# Shaping a minibinder against a bacterial heme-binding protein

Our target was a bacterial heme-binding protein, or possibly one domain of it. The site spanned short stretches of helix and several loops, where hydrophobic side chains lay among exposed backbone groups and a few charges.

The target sequence: MPVTLQAARRMIEAAKAKADTLGVPMVVAVVDAGGNLAALDRQDDALLVSIDLARDKAYSAVAVKADTATIGSLSQPGAELFGLGRACGGRIVTFGGGLPIVENGRVVGGIGVSGGSVAQDTACAEAGLAAY

The starting binder, 88 residues long: GKAEEAKRKIRELRDKYGEQIGALEYYADRILRDLDEGYEEEEIKDFIYILENQISALDNSNSDDPELVEKMKEDFEEVIEELEELLQ

Modelled complex:
């Protein structure tokens, strides 16, 4: 089943609620299976760059079919995918905060969060994913 | 001035690592343009945030080249220091 706008908005609300408990303003984005933006919210005062990063974290999770922390581990100097960050026109994000949405063993979309530390971004993305 | 030194270090960073690290070239080109044309503190903070996330990714990696990882972190930290001077 494709990620609907309703599901995307539900996930975004959960991620934003988690961001509120952390006290960090976030940008949260959800993309469909093609990596196309389904929804994006920017909390007040969230970093401008986090608009691009949240979208690209969600995109990266779909494109590589892995969380962006895993992409980061695989793309460091000396790792087998060093250089992956230049793929897809430079859109692949190589640090955490992006998670694939998986349904029946298939990646059907992605969620990305940016605005805090990598750990905070990941926690918010996990909260959003749990609301799928 | 301070902006010129920051630009010099950002160019060096882009030249050294831009082919290998995520969107580093893209964001480096953006901040270099901002420093040339006029910038706000938010734009400086944006690039600092990018570099901080890159350092975090390096800290969490199991690289076969730890000397390169340490050098990259040092280079990123130097740029962060220069950018923080602009926020003073």
């Amino acid at each position: 089943m494709p990620v609907t706008l309703q599901a995307a908005r539900r996930m975004i609300e959960a991620a934003k609620a988690k961001a509120d408990t952390l006290g960090v303003p976030m940008v949260v984005a959800v993309v469909d299976a093609g990596g196309n933006l389904a929804a994006l919210d920017r909390q007040d005062d969230a970093l401008l760059v986090s608009i691009d990063l949240a979208r690209d974290k969600a995109y990266s999770a779909v494109a590589v079919k892995a969380d962006t922390a895993t992409i980061g581990s695989l793309s460091q100097p000396g790792a087998e995918l060093f250089g992956l960050g230049r793929a897809c026109g430079g859109r692949i994000v190589t640090f955490g905060g992006g998670l694939p949405i998986v349904e029946n063993g298939r990646v059907v979309g992605g969620i990305g969060v940016s605005g805090g530390s990598v750990a905070q971004d990941t926690a918010c993305a996990e909260a959003g994913l749990a609301a799928y | 001035g301070k902006a010129e030194e920051a630009k010099r270090k950002i160019r060096e960073l882009r030249d050294k690592y831009g082919e290998q690290i995520g969107a580093l070239e893209y964001y480096a080109d953006r901040i270099l343009r901002d420093l040339d044309e006029g910038y706000e503190e938010e734009e400086i903070k944006d690039f600092i945030y990018i570099l901080e996330n890159q350092i975090s990714a390096l800290d969490n990696s199991n690289s076969d080249d730890p000397e390169l990882v340490e050098k990259m972190k040092e280079d990123f930290e130097e740029v962060i220091e220069e950018l923080e001077e602009l926020l003073q």

Every structure and outcome you will meet here was computed, and none was measured.

At the start, the binder's third helix laid Asp46, Tyr49 and Ile50 against the target region around Val49 and Leu53, and Asn53, Gln54 and Ala57 against target Phe95. Its second helix formed salt bridges with target Asp52 and Arg86, and its fourth rested on target Pro77. A script chose the substitutions, and each trial was built on and compared with the best design so far, which I'll call the baseline.

## The target's Val49 patch and Pro77 loop

Trial 1 made D46R, in the third helix, and predicted binding deteriorated versus the baseline. Binder Asp46 had touched target Val49 and hydrogen-bonded to its backbone. With arginine, the binder could not be placed reliably, so I can only infer that a long, positive side chain suited this spot poorly. Asp46 stayed.

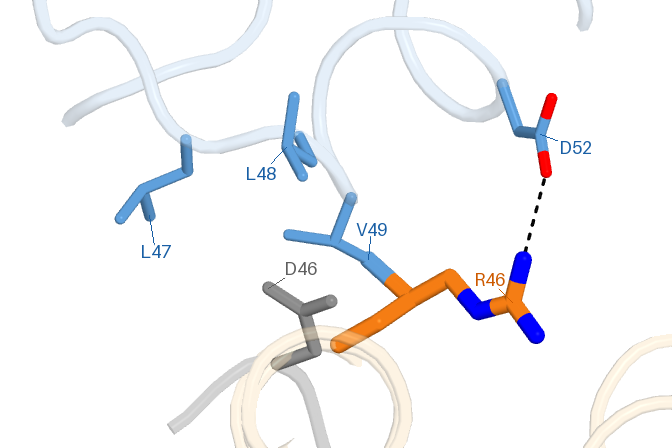
Binder D46R beside target Leu47, Leu48, Val49 and Asp52, with the old side chain gray, the new one orange and target residues blue. Only one of the repeated predictions is pictured each time, with dashes for its possible hydrogen bonds; only those that persist from model to model count as bonds in the text.

For the Q20Y+D65L variant in trial 2, predicted binding improved. In the binder's first helix, Gln20 had rested on target Phe82, and tyrosine reached both Phe82 and Pro77, whose rings make natural partners for an aromatic face. In the loop after the third helix, binder Asp65 had only grazed target Pro77, whereas leucine covered Pro77 and Gly78. Both substitutions entered the baseline, although this trial alone could not divide the credit.

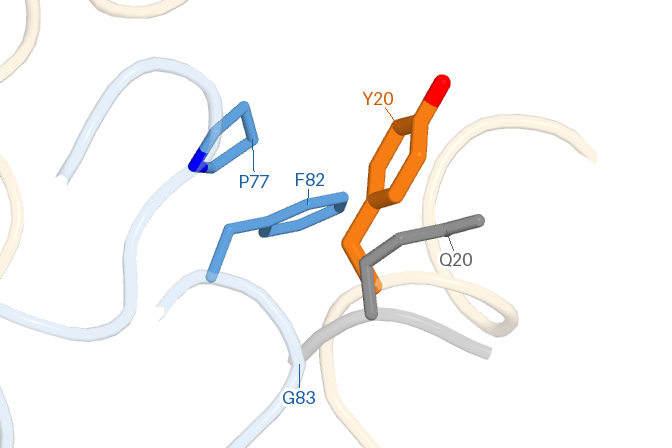
Binder Q20Y with target Pro77, Phe82 and Gly83.

Trial 3, A23N+D46Q, came out as a roughly neutral change in the prediction. In the second helix, binder Ala23 had lacked a steady partner, and asparagine merely brushed the target loop from Gly90 to Val93. Binder Gln46 recovered a hydrogen bond to the backbone of target Val49 that had lapsed in trial 2. Lost contacts with target Arg86 and Leu48 may have offset this, and the baseline stood.

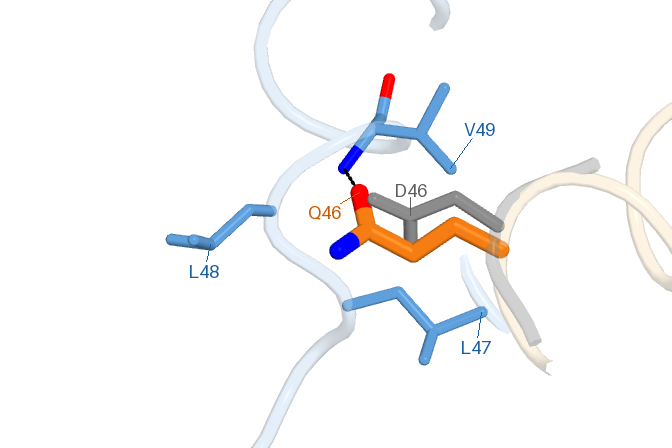
Binder D46Q with target Leu47, Leu48 and Val49.

Trial 4 put back aspartate with L65D, and the expected result was essentially no change in binding. The leucine's contacts with target Pro77 and Gly78 faded, as did neighboring backbone hydrogen bonds to target Ser73 and Gly78. Notice that this variant differed from the start only by Q20Y, which pointed to the tyrosine as the main source of the earlier gain. The baseline kept Leu65.

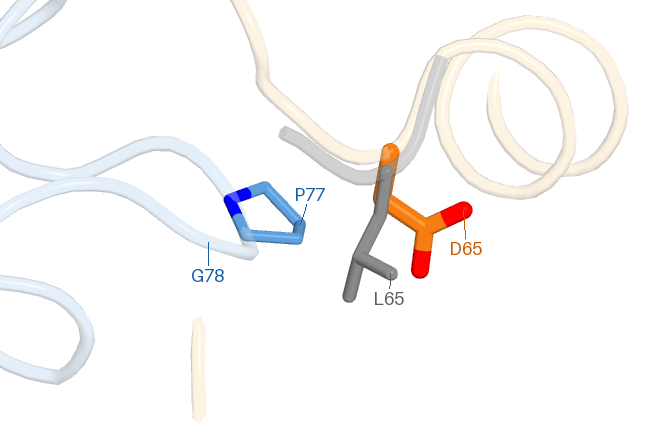
Binder L65D with target Pro77 and Gly78.

Per the model, D46M+N60T in trial 5 probably enhanced recognition of the target. Binder Asp46 had leaned on target Val49 alone, while methionine, flexible and nonpolar, spread across Leu48 as well. In the binder's loop, Thr60 gave up asparagine's faint touch on target Ser73, but nearby Asn62 gained hydrogen bonds to that serine. Either region could have helped, and both substitutions were carried forward.

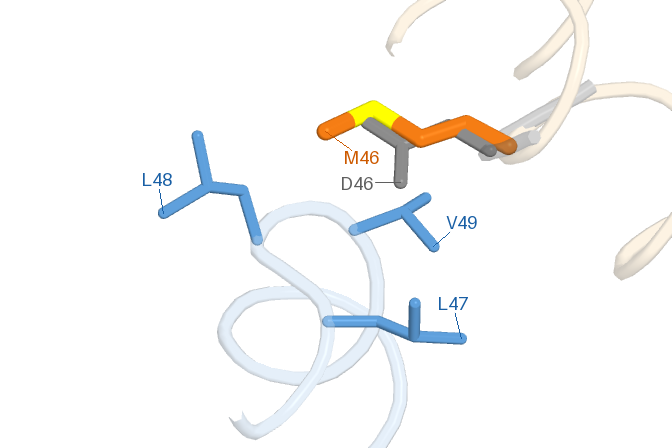
Binder D46M with target Leu47, Leu48 and Val49.

In trial 6, the sequence containing Y20Q+M46D was predicted to bind more loosely. These reversions withdrew binder position 20 from target Pro77 and position 46 from target Leu48, leaving them on Phe82 and Val49 respectively. Hydrogen bonds elsewhere also disappeared. The result was consistent with the wider packing being useful, and the baseline kept Tyr20 and Met46.

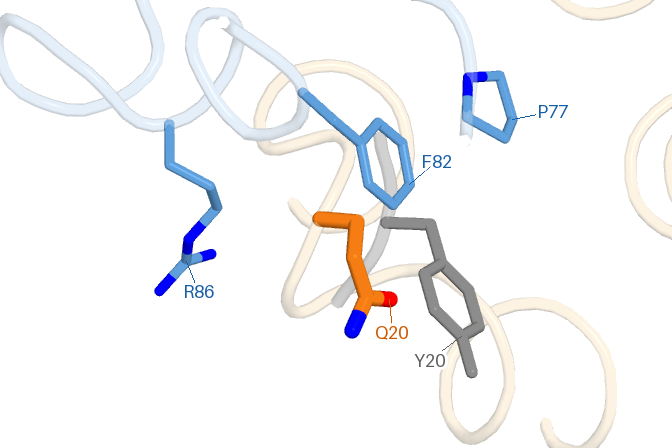
Binder Y20Q with target Pro77, Phe82 and Arg86.

## Around the target's Ser73 and Thr94

Trial 7 made N62Y, and modelled binding deteriorated sharply. From its loop, binder Asn62 had hydrogen-bonded to the side chain and backbone of target Ser73, and through its own backbone to target Gln76. The variant yielded no trustworthy arrangement of the complex and was dropped. Presumably a bulky ring could not reproduce the short reach of the amide.

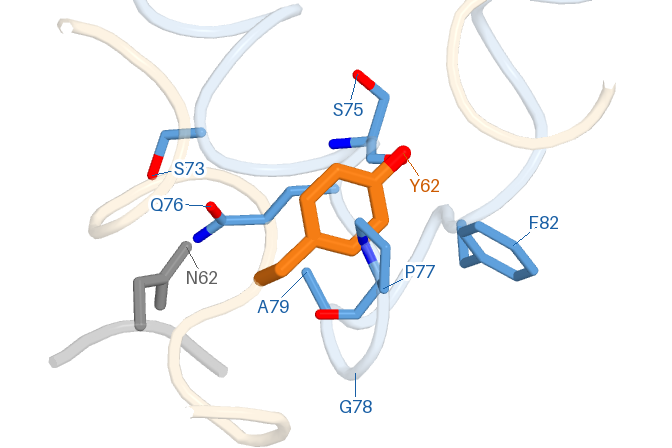
Binder N62Y, laid onto the earlier design's pose, near target Ser73, Ser75, Gln76 and Pro77.

With I21F+A23N in trial 8, binding to the target improved in the model. Binder Ile21, in the turn between the first two helices, had skimmed target Thr94, and phenylalanine settled against Gln76 and Pro77. Binder Asn23 replaced alanine's glancing contacts with hydrogen bonds to target Thr94 and the backbone of Ile92, as an amide can beside an exposed loop. Both were kept. Asn23 had made no such bonds in trial 3, so its role apparently depended on its surroundings.

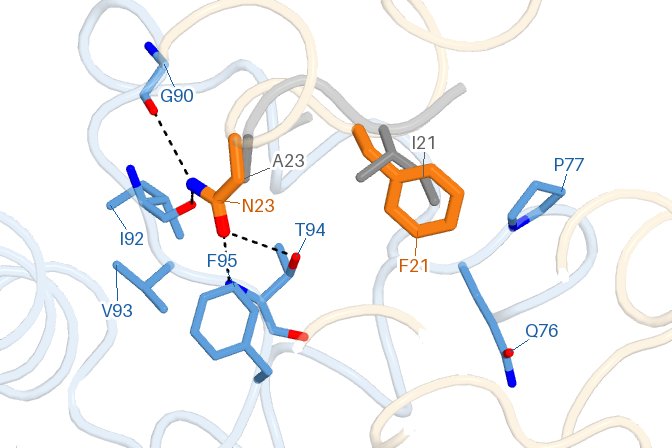
Binder I21F+A23N with target Gln76, Pro77, Ile92 and Thr94.

The computed verdict on A57T, trial 9, was a setback. Binder Ala57, late in the third helix, had sat against target Phe95. Threonine kept that contact and added target Gly72, so the contacts alone did not explain the loss. Perhaps a branched side chain crowded the space or suited the helix less well. Alanine remained.

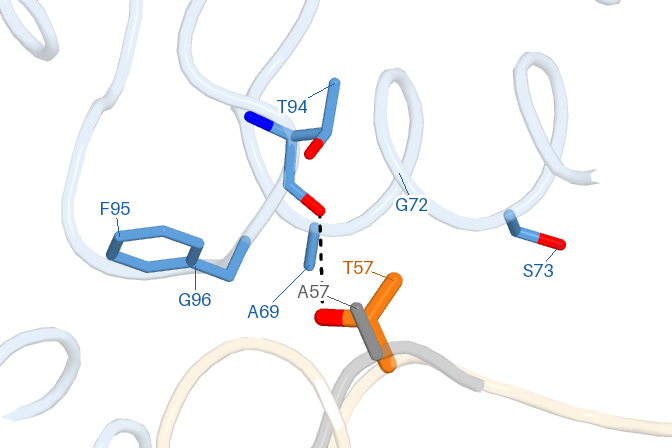
Binder A57T with target Gly72, Ser73, Thr94 and Phe95.

When the binder took on L58R+L65F in trial 10, the result was a large predicted loss of binding. In the binder's loop, Leu58 had hardly reached target Gln76, and arginine now hydrogen-bonded to Thr94. Binder Phe65 lay on target Gly78, as leucine had. Meanwhile binder Phe21 left target Gln76 and Pro77, and binder Asn23 lost its bond to target Ile92. Arginine may have intruded on its neighbors, but it was not tested alone. Neither substitution was kept.

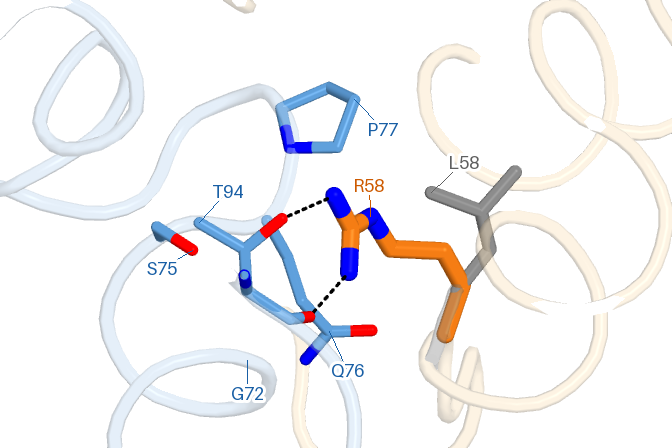
Binder L58R with target Ser75, Gln76, Pro77 and Thr94.

## The target's Arg86 and Leu48 surfaces

According to the model, G22Q+N23Y in trial 11 probably left recognition about the same. At the start of the second helix, binder Gln22 turned glycine's light touches into hydrogen bonds with target Gly85 and Arg86. Binder Tyr23 traded asparagine's loop bonds for packing against target Leu53 and Val93 and a hydrogen bond to Asp56. Losses elsewhere, including the salt bridge from binder Arg30 to target Asp52, may have balanced the gains. The baseline was unchanged.

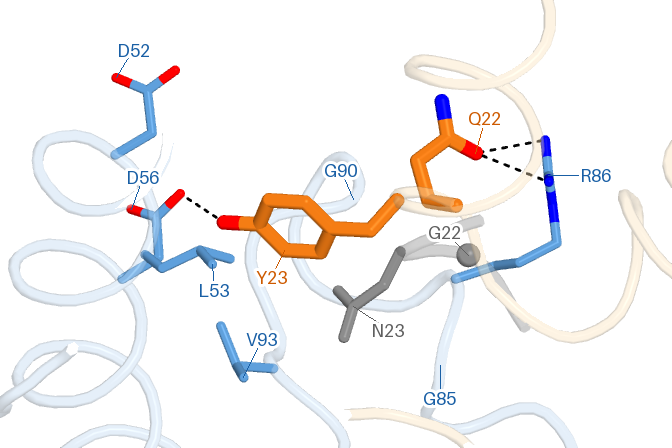
Binder G22Q+N23Y with target Leu53, Asp56, Gly85, Arg86 and Val93.

The sequence containing E19A+E25N, trial 12, was expected to bind far more loosely. Binder position 19, in the first helix, only grazed target Arg86 before and after. Binder Glu25, in the second, had formed a salt bridge with that arginine, and the shorter, neutral asparagine found no lasting partner. I suspect the broken bridge, although both substitutions removed negative charge near the arginine. Both glutamates stayed.

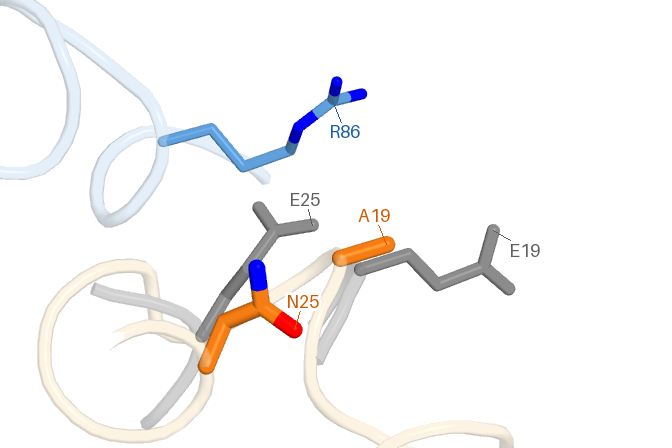
Binder E19A+E25N with target Arg86.

Trial 13 made M46Q, and predicted binding improved over the baseline. Binder Met46 had offered packing against target Leu48 and Val49. Glutamine still lay against Val49 and also hydrogen-bonded to the backbone of both residues, suggesting that a neutral amide of this length served both sides of the patch's chemistry. Gln46 was carried forward. It had brought no net gain alongside A23N in trial 3, so the benefit may have depended on the intervening changes.

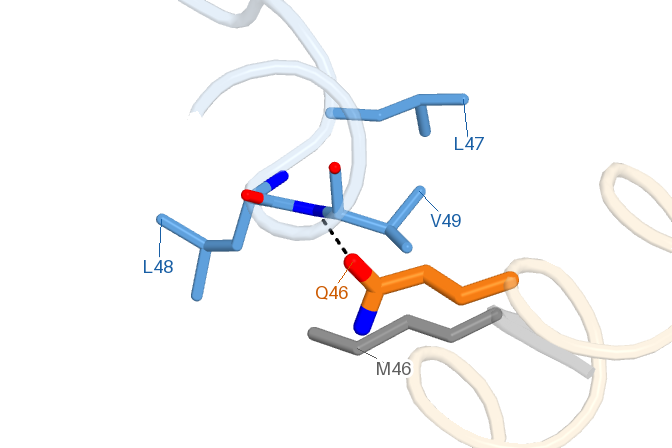
Binder M46Q with target Leu47, Leu48 and Val49.

## The target's Phe95 and Gln76 region

For the F21W+Q54I variant in trial 14, computed binding deteriorated greatly. Binder Phe21 by now rested on target Thr94, and tryptophan kept that contact while adding Gln76. In the third helix, binder Gln54 had hydrogen-bonded to the side chain and backbone of target Thr94, but isoleucine retained only the packing on Phe95. Losing those bonds was a plausible cause, though tryptophan's bulk could have contributed. The pair was discarded.

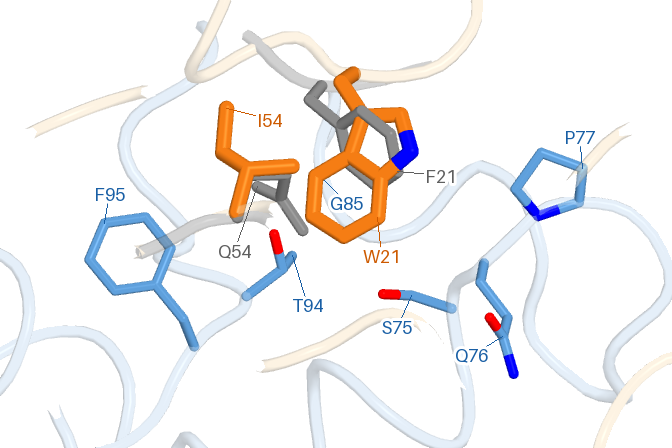
Binder F21W+Q54I with target Gln76, Thr94 and Phe95.

Trial 15, Y20K+M72H, amounted to a major predicted setback. Binder Tyr20 had covered target Pro77 and Phe82, while Met72, in the binder's fourth helix, met the same proline. No dependable pose emerged, leaving no new contacts to inspect. More polar side chains probably made poorer partners for these nonpolar rings, and the baseline stood.

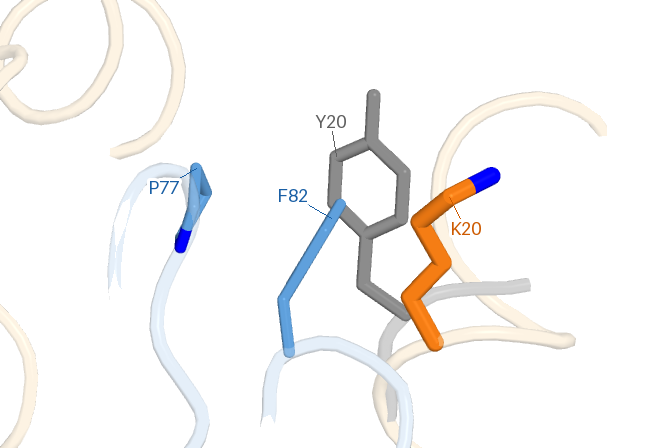
Binder Y20K with target Pro77 and Phe82.

Giving the binder S56W+L58S in trial 16 resulted in a large loss of modelled binding. Binder Ser56, in the third helix, had touched target Val118, and tryptophan extended to Ser117. Binder position 58 remained marginal to target Gln76. Among other shifts, binder Asn53 came off target Val118 and binder Phe21 off target Thr94. The large ring may have displaced the helix, or losing leucine may have loosened the binder's loop. Neither substitution survived.

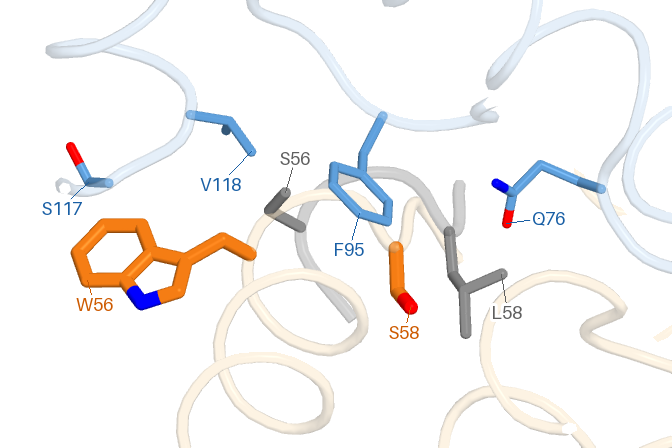
Binder S56W+L58S with target Gln76, Phe95, Ser117 and Val118.

Per the model, Q54M+S63H in trial 17 probably impaired recognition severely. Like isoleucine before it, binder Met54 kept target Phe95 but could not replace glutamine's hydrogen bonds to Thr94. In the binder's loop, Ser63 had bonded to the backbone of target Pro77, whereas histidine simply leaned on Gln76. Both substitutions exchanged hydrogen bonding for packing alone, so either could have been responsible, and neither was retained.

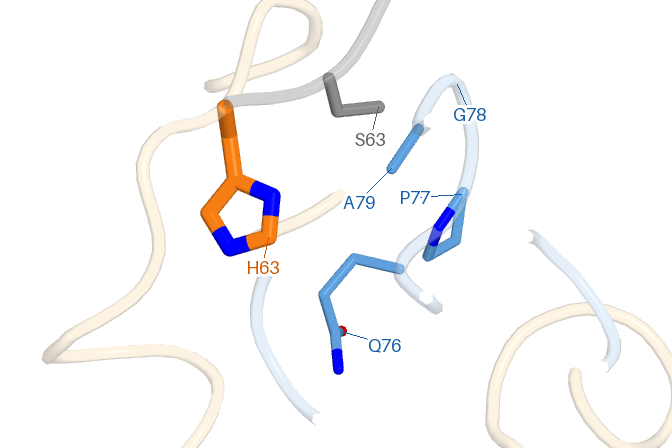
Binder S63H with target Gln76, Pro77, Gly78 and Ala79.

## The whole interface

The best design overall came from trial 13. It carried Q20Y+I21F+A23N+D46Q+N60T+D65L and was predicted to bind far better than the start, with a confidently modelled interface.

Its sequence: GKAEEAKRKIRELRDKYGEYFGNLEYYADRILRDLDEGYEEEEIKQFIYILENQISALDTSNSDLPELVEKMKEDFEEVIEELEELLQ

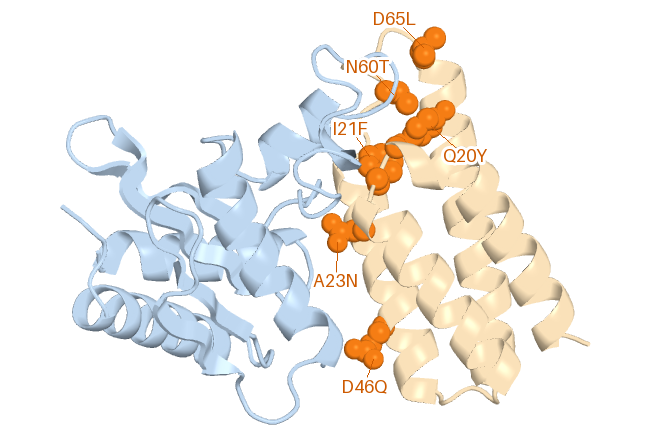
The final complex, with the target pale blue, the binder pale orange and side chains that differ from the start as orange spheres.

So what did this target want? The predictions favored an aromatic ring at binder position 20, over target Pro77 and Phe82, and an uncharged side chain at 46, preferably glutamine in the final setting, reaching the backbone of target Leu48 and Val49. They also favored a small residue at binder 57, against target Phe95, and a compact amide at 62, beside target Ser73.

Paired substitutions gave less direct support to binder Gln54 and Phe21 at target Thr94, binder Glu25 opposite target Arg86, and binder Ser63 and Met72 at target Pro77. Binder Tyr49, Ile50 and Asn53 carried much of the third helix's interface but were never varied, while position 65 tolerated either leucine or aspartate.

On the binder, the predictions argued against arginine at 46, threonine at 57 and tyrosine at 62, and more tentatively against polar replacements at 20 and 72 or extra bulk at 56 and 58. Variants that gave up the hydrogen bonds of Gln54 for a purely hydrophobic side chain also fared badly. The favored binder covered the target's nonpolar patches while still offering polar partners to its exposed backbone.